Nanobody variants against a putative Flavobacteriales endonuclease

A tryptophan in a helix near the C-terminus is the landmark of this site on a putative endonuclease from Flavobacteriales. The site extends from there across neighbouring helices to a stretch of strand. Structures and outcomes alike were computed, and no binding was measured.

Target: MKNYYVYIIKCSDKSYYVGITNNIERRIFEHQEGIDPYSYTFKRRPIELMFKKEFINVDQAIQFEKQLKGWSRKKKEAIINNQWDKLSELSKNNQDSSTGSE

Starting nanobody: QVQLQESGGGLVQPGGSLRLSCTASESVFKRYDMGWYRQISGKERELVARIYLGFDVSDYSDSVKGRFTITRDNTKNTVYLQMNSLKRGDTAVYYCNAENSNVYTTKNIWGQGTQVTVSS

Structure prediction before any mutation:
């Protein structure tokens, strides 16, 4: 069975990082331990997992990640806070075309 | 209280088509990812298709990809599963599902199920 995750982590500078993985527990451990000194998160530890979404199909996970990366900070925070019902209003206000400040 | 109402199941010949519908309450439809699962007799319930709230993304199991299409109608709080090129192996009880999850918990709401039978 193939499981893929798209996730958001919150960094120490309060920025959000969107990633994709087939092993969420290992990937979060890798971010915390700083095994890649060139990663965005290396200098921004500690990090905290704020959101995850599971997929069967890697192509759909990639498409989801691409869209999520393009969401405004406000839309990302809405789903982090489990406020899914706010998404339509946030999209109307801004048409949500910005990359946000991550 | 019933929060998900399914319809559209039935008997169909191999190669035929059916369209399943699932209507949710407004509060569920606005806050949950909607999808379809099925249970083939003697097997565990499996994901068939899911459409993600706030995204232009749908996910499909490999066994139905290319044949089934999930869509949503926000004005009717309804998701549809269009099932084309049906095979005997698609015979199952199909369940509408609404899922809301965060990093710690997952909440699921299930419909009562609708029987789809594909027979020669």
């Amino acid at each position: 069975m193939k499981n893929y995750y798209v996730y958001i982590i919150k960094c120490s500078d309060k920025s959000y990082y969107v990633g994709i993985t087939n092993n969420i527990e290992r990937r979060i451990f890798e971010h915390q331990e700083g095994i890649d000194p060139y990663s965005y998160t290396f200098k921004r530890r500690p990090i905290e997992l704020m959101f995850k979404k599971e997929f069967i199909n890697v192509d759909q996970a990639i498409q989801f990640e691409k869209q999520l990366k393009g969401w405004s900070r406000k839309k990302k925070e809405a789903i982090i806070n489990n406020q899914w019902d706010k998404l339509s209003e946030l999209s109307k206000n801004n048409q949500d075309s910005s990359t946000g400040s991550e | 209280q019933v929060q998900l109402q399914e319809s559209g199941g039935g008997l169909v010949q191999p190669g035929g088509s059916l369209r399943l519908s699932c209507t949710a309450s407004e509060s569920v439809f606005k806050r949950y990812d909607m999808g379809w699962y099925r249970q083939i007799s003697g097997k565990e319930r499996e994901l068939v298709a899911r459409i993600y709230l706030g995204f232009d993304v749908s996910d499909y199991s490999d066994s139905v990809k290319g044949r089934f299409t999930i869509t949503r109608d926000n004005t009717k709080n309804t998701v549809y599963l269009q099932m084309n090129s049906l095979k005997r192996g698609d015979t199952a009880v199909y369940y509408c599902n609404a899922e809301n999850s965060n990093v710690y918990t997952t909440k699921n709401i299930w419909g009562q199920g609708t029987q789809v039978t594909v027979s020669s």

Positions are numbered sequentially along each chain, without an antibody numbering scheme. At the start, the nanobody's CDR2 covered the target's helical face, including that tryptophan, W84. CDR1 reached target K53 and D85, while CDR3 met the L49 to F51 strand and N82. Every change was made in the nanobody, and each variant was compared with its parent, the best design up to that point.

V57N, in CDR2, was predicted to bind worse. Valine had nestled against target Q60, Q63 and F64, whereas asparagine made a hydrogen bond to Q63. Nearby, binder Y52 lost touch with target F64 and the E54 backbone. The new polar contacts apparently did not repay the lost packing.

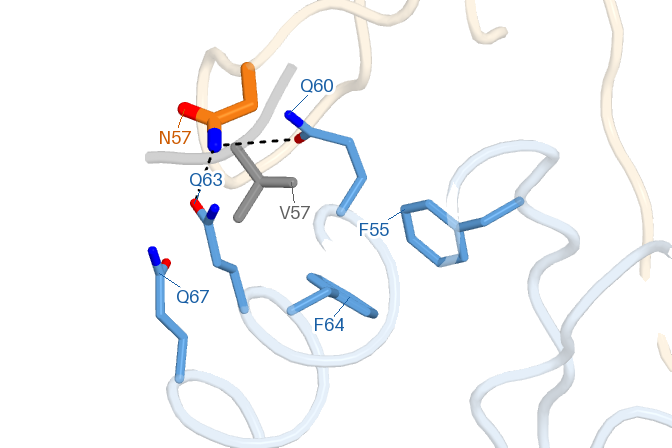
V57N near target Q60, Q63 and F64, with the old side chain in gray, the new one in orange and target residues in blue. Here and below, any dashes link polar atoms that lie close in one sampled model; the text goes by what most predictions agree on, which may be fewer bonds.

D33W, in CDR1, left predicted binding about the same. Aspartate's salt bridge to target K53 gave way to a large ring lying against F51, K53, F64, I79 and W84, and binder E99 took over the pairing with the lysine. Several CDR2 contacts lapsed, so gains and losses may have cancelled. The parent stayed.

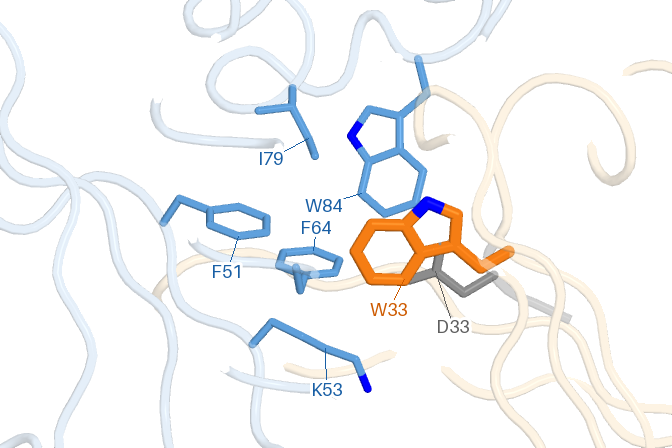
D33W among target F51, K53, F64, I79 and W84.

R31Q/V103L was predicted to bind better and became the parent. In CDR1, arginine had rested on target D85, while glutamine lay against W84 and hydrogen-bonded to the backbone of N82, W84 and D85. In CDR3, the longer leucine kept valine's contacts with target L49, M50 and F51 and reached K52 as well. Either change could account for the gain.

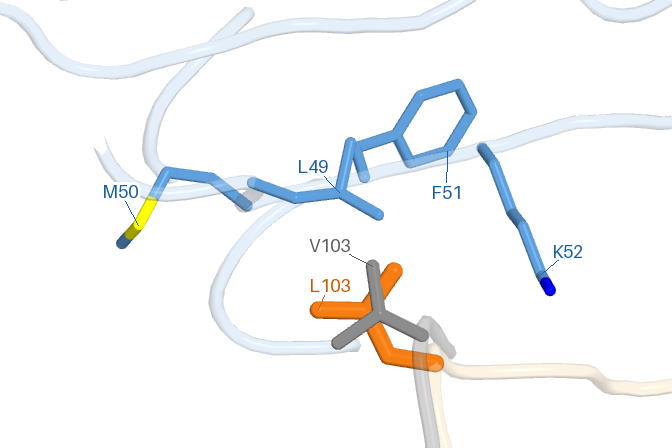
V103L beside target L49, M50, F51 and K52.

With D56S/D59S, both in CDR2, the prediction was essentially unchanged, and the parent was retained. Position 56 bonded to target Q67 through its backbone, which serine could do equally well. S59 gave up the aspartate's hydrogen bonds to target I56 and N57 and only grazed Q60, suggesting that those bonds were dispensable in this setting.

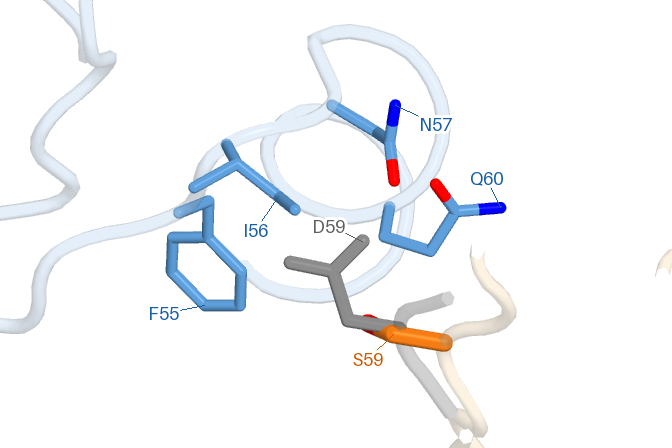
D59S near target I56, N57 and Q60.

Predicted binding was worse for Q31I/L103V. Isoleucine still touched target W84, but its hydrocarbon side chain could not replace glutamine's hydrogen bonds to the target backbone. Valine again fell short of target K52. The two losses could not be weighed separately.

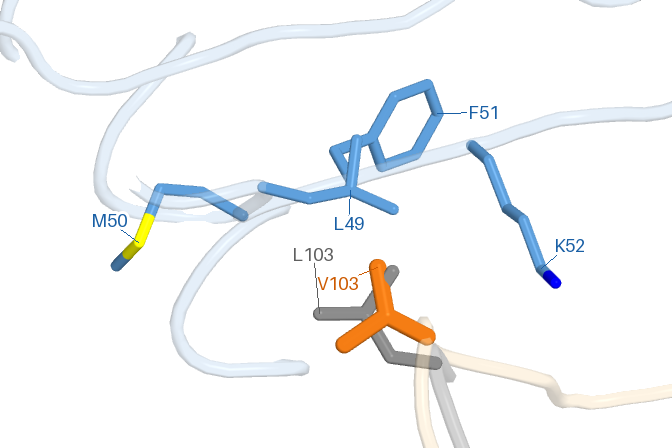
L103V along target L49 to K52.

K30I/L53T was predicted to bind better, and both changes were carried forward. In CDR1, isoleucine kept lysine's contact with target D85, though not the hydrogen bond between their backbones. In CDR2, the smaller threonine leaned on target W84 as leucine had. Binder D59 gained a bond to the target N57 backbone, but Q31 lost its bonds to the target backbone, so the contacts do not readily explain the improvement.

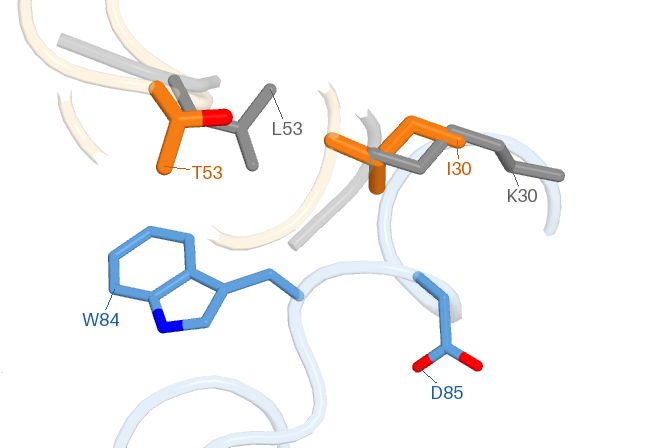
K30I and L53T beside target W84 and D85.

Y52H, in CDR2, was predicted to bind worse. Tyrosine had lain against target K53, F55 and F64 and hydrogen-bonded to the E54 backbone. Histidine kept only K53 and F55, probably because its smaller ring lacked the reach to span both strand and helix.

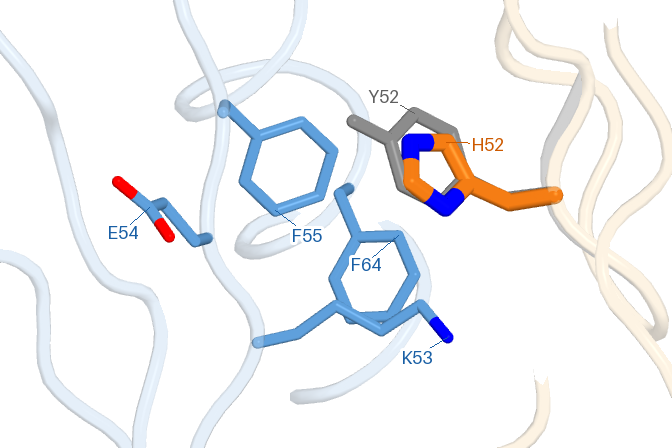
Y52H with target K53, E54, F55 and F64.

For T53G, the prediction was far worse binding. Removing the side chain ended this position's contact with target W84. Binder F55 also came away from W84, I30 from D85 and N100 from N82. Since leucine and threonine had both maintained these contacts, a side chain here seems to support the surrounding interface, and glycine's flexibility may also have loosened the loop.

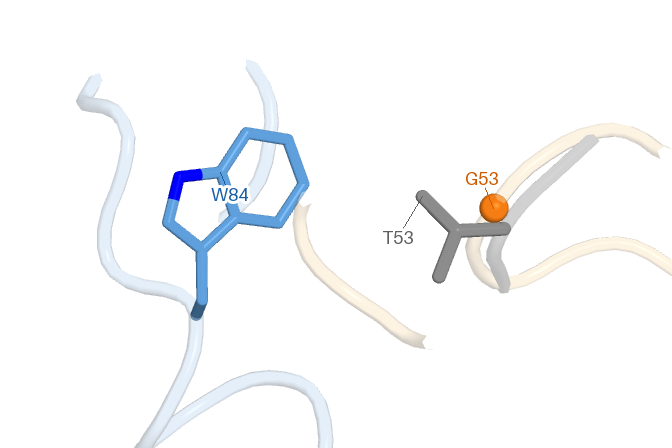
T53G next to target W84.

Y52M/D56Q was also predicted to bind far worse. Of tyrosine's target partners, the flexible methionine retained only F55. Q56 lost the backbone bond to target Q67 and merely brushed Q63 and Q67. Binder Q31 recovered its hydrogen bonds around W84, evidently too little to offset the losses in CDR2.

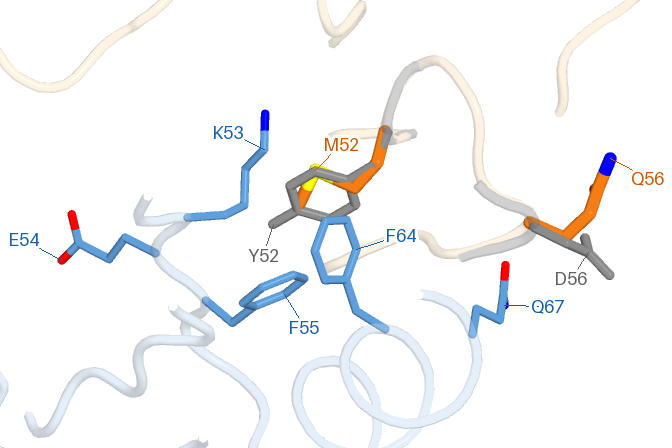
Y52M and D56Q with target K53, E54, F55, F64 and Q67.

N102T, in CDR3, was predicted to bind better and entered the parent. Asparagine had hardly met target N82, whereas threonine settled against it, and binder Q31 regained its hydrogen bond to the N82 backbone. The compact, branched side chain plausibly gave a closer fit at this target loop.

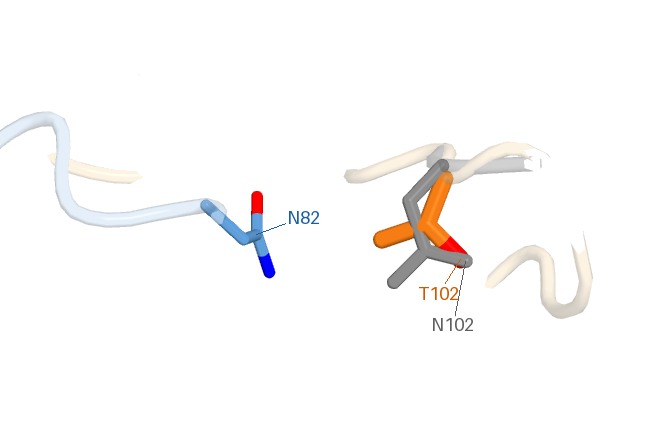
N102T beside target N82.

Y52R/D59N was predicted to bind far worse, and the nanobody could not be placed on the target with confidence. The changes put a positive charge where tyrosine had touched target K53 and F64, and neutralised the aspartate that bonded to target I56 and N57. Repulsion from K53 is conceivable, but there was no reliable structure to support it.

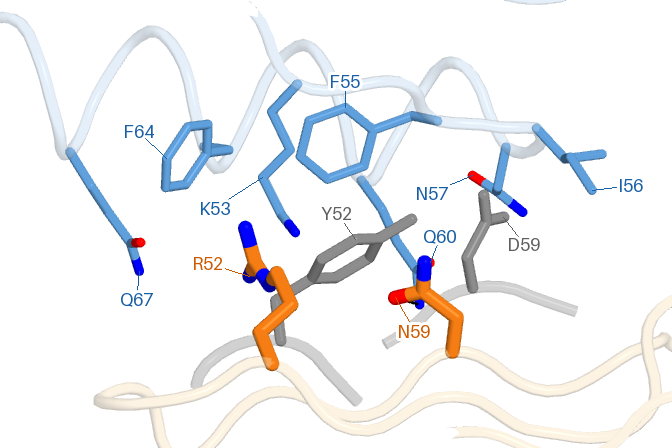
Y52R and D59N with target K53, F55, I56, N57, Q60 and F64.

D33T/L103F likewise gave far worse predicted binding and an uncertain complex. Threonine removed the charge that had paired with target K53, and phenylalanine put a rigid ring where leucine had fitted along the strand. Which mattered more remained unknown.

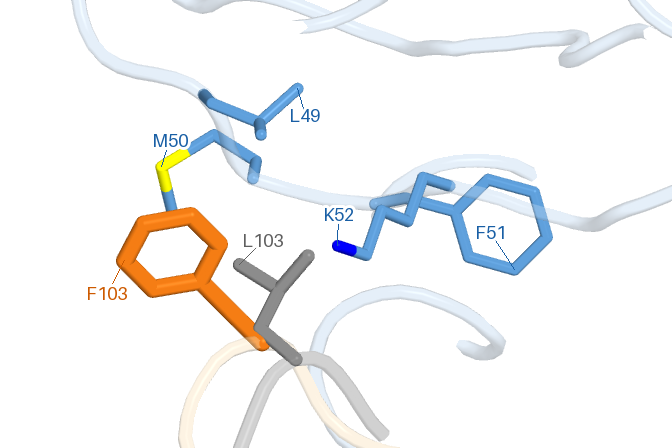
L103F near target L49, M50, F51 and K52.

Q31N/G54L was predicted to bind far worse. The shorter N31 lost the bond to the target N82 backbone and only skimmed W84 and D85. In CDR2, leucine made contacts with target I79, W84 and L87 that glycine had largely lacked. Yet binder T53 and F55 left W84, and D56 lost its bond to Q67, as though the added bulk had pushed the loop out of place.

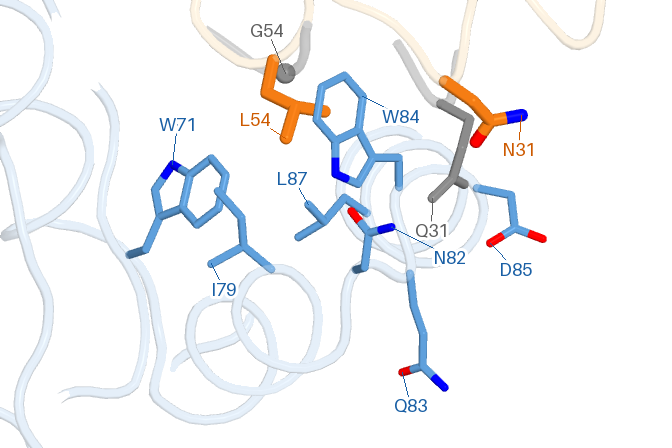
G54L and Q31N with target W71, I79, N82, W84, D85 and L87.

The prediction for I30L/N100Y was far worse binding. Leucine touched target D85 just as isoleucine had. In CDR3, tyrosine lay against target N82 in place of asparagine's hydrogen bond, and binder Q31 and T102 both lost hold of N82. The contacts point toward position 100, although this pair did not isolate it.

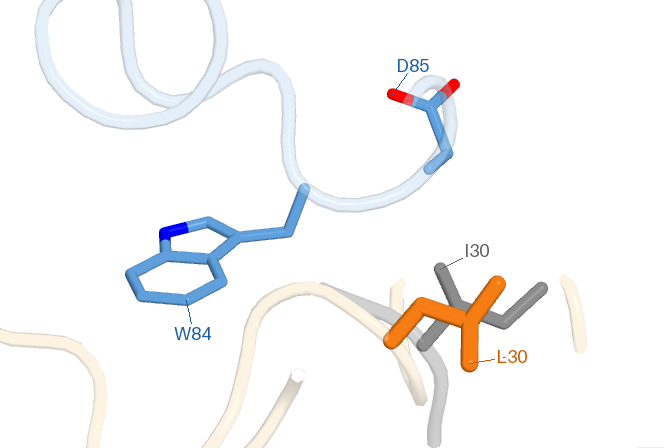
I30L beside target W84 and D85.

D56Q/V57D was predicted to bind far worse as well. Q56 made no lasting target contact, and the charged D57 sat only loosely by Q60 and Q63, leaving target F64. CDR2 appeared to slip: binder F55 moved from Q67 toward target F55 and Q60, and Y52 lost F64 and the E54 backbone. As with asparagine, a polar residue at 57 seemed a poor substitute for valine.

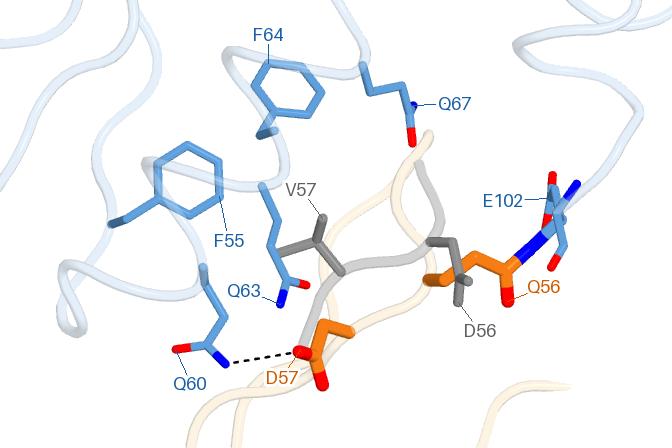
V57D and D56Q with target F55, Q60, Q63, F64 and Q67.

R50V/L103Y bound far worse in the prediction. In CDR2, arginine had made only a marginal contact with target E54, and valine had no persistent one. Tyrosine at 103 touched target L49 alone, giving up M50, F51 and K52. The ring may have fitted the strand poorly, though losing the arginine could also have contributed.

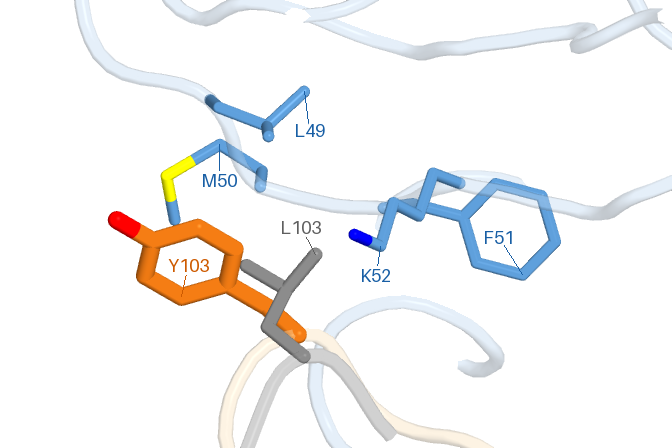
L103Y beside target L49, M50, F51 and K52.

F55M/L103V was predicted to bind worse. In CDR2, methionine preserved phenylalanine's contacts with target F64, Q67, L68 and W71 but missed W84, and binder D56 lost its bond to Q67. Valine once more gave up target K52. A flexible chain may fill this aromatic pocket less fully than a ring, but the cost cannot be assigned to either change alone.

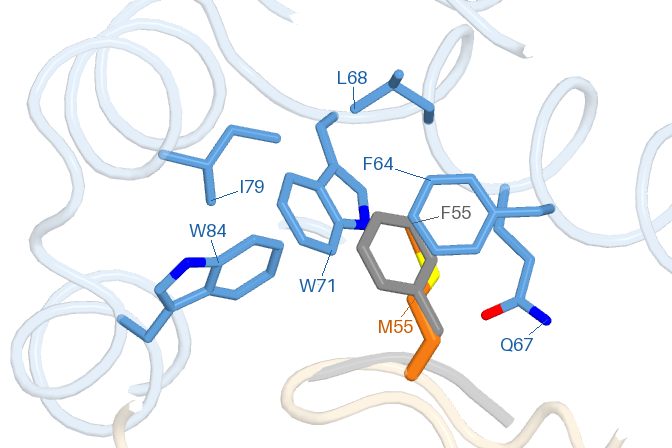
F55M among target F64, Q67, L68, W71 and W84.

With F55H/L103K, predicted binding was far worse, and no dependable arrangement of the complex emerged. Histidine brought polarity to the position facing target F64, L68 and W71, while lysine placed a positive charge near target K52. Both are plausible mismatches, inferred from the parent's structure.

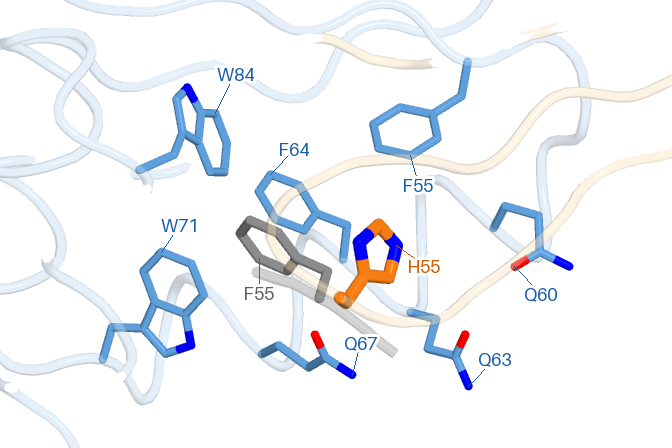
F55H with target F64, Q67, W71 and W84.

N100L was predicted to bind far worse. Leucine is close to asparagine in size but lacks its amide, and it made no sustained contact with the target. The hydrogen bond to target N82 disappeared, along with the contacts that binder Q31 and T102 made there. Tyrosine had been accompanied by the same losses, suggesting that asparagine organises this cluster.

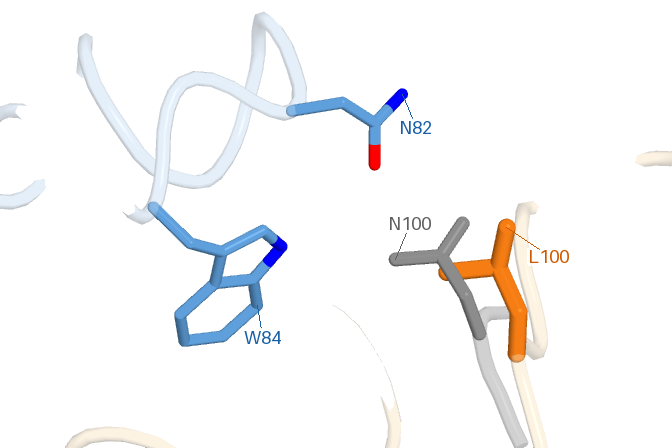
N100L near target N82 and W84.

The best design carried K30I/R31Q/L53T/N102T/V103L. It was predicted to bind far better than the starting nanobody, with a confidently modelled interface.

Final nanobody: QVQLQESGGGLVQPGGSLRLSCTASESVFIQYDMGWYRQISGKERELVARIYTGFDVSDYSDSVKGRFTITRDNTKNTVYLQMNSLKRGDTAVYYCNAENSTLYTTKNIWGQGTQVTVSS

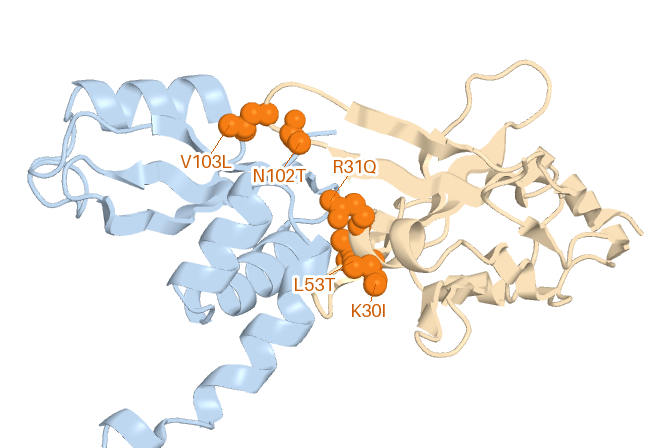
The final complex, with the target in pale blue, the binder in pale orange and side chains that differ from the start as orange spheres.

On this target, the predictions favor a largely nonpolar CDR2 core. Binder Y52 spans strand and helix while bonding to the target E54 backbone, V57 covers target F64, and binder F55 sits among target F64, L68, W71 and W84. Position 53 needs a side chain against W84, and threonine is enough. Around target N82, they favor the hydrogen-bonding amide of N100 and the compact T102, accompanied by Q31, with I30 beside target D85. Leucine at 103 gave the fullest coverage of the target strand. An acidic partner for target K53 persisted even when position 33 became tryptophan, and 56 and 59 accepted serine together.

The clearest things to avoid, in these predictions, are glycine at 53, leucine at 100, histidine at 52 and asparagine at 57, each of which was tested alone. Bulk at 54, glutamine at 56, replacements for F55, and aromatic or charged residues at 103 also fared poorly, but only alongside other changes, so those warnings are less certain.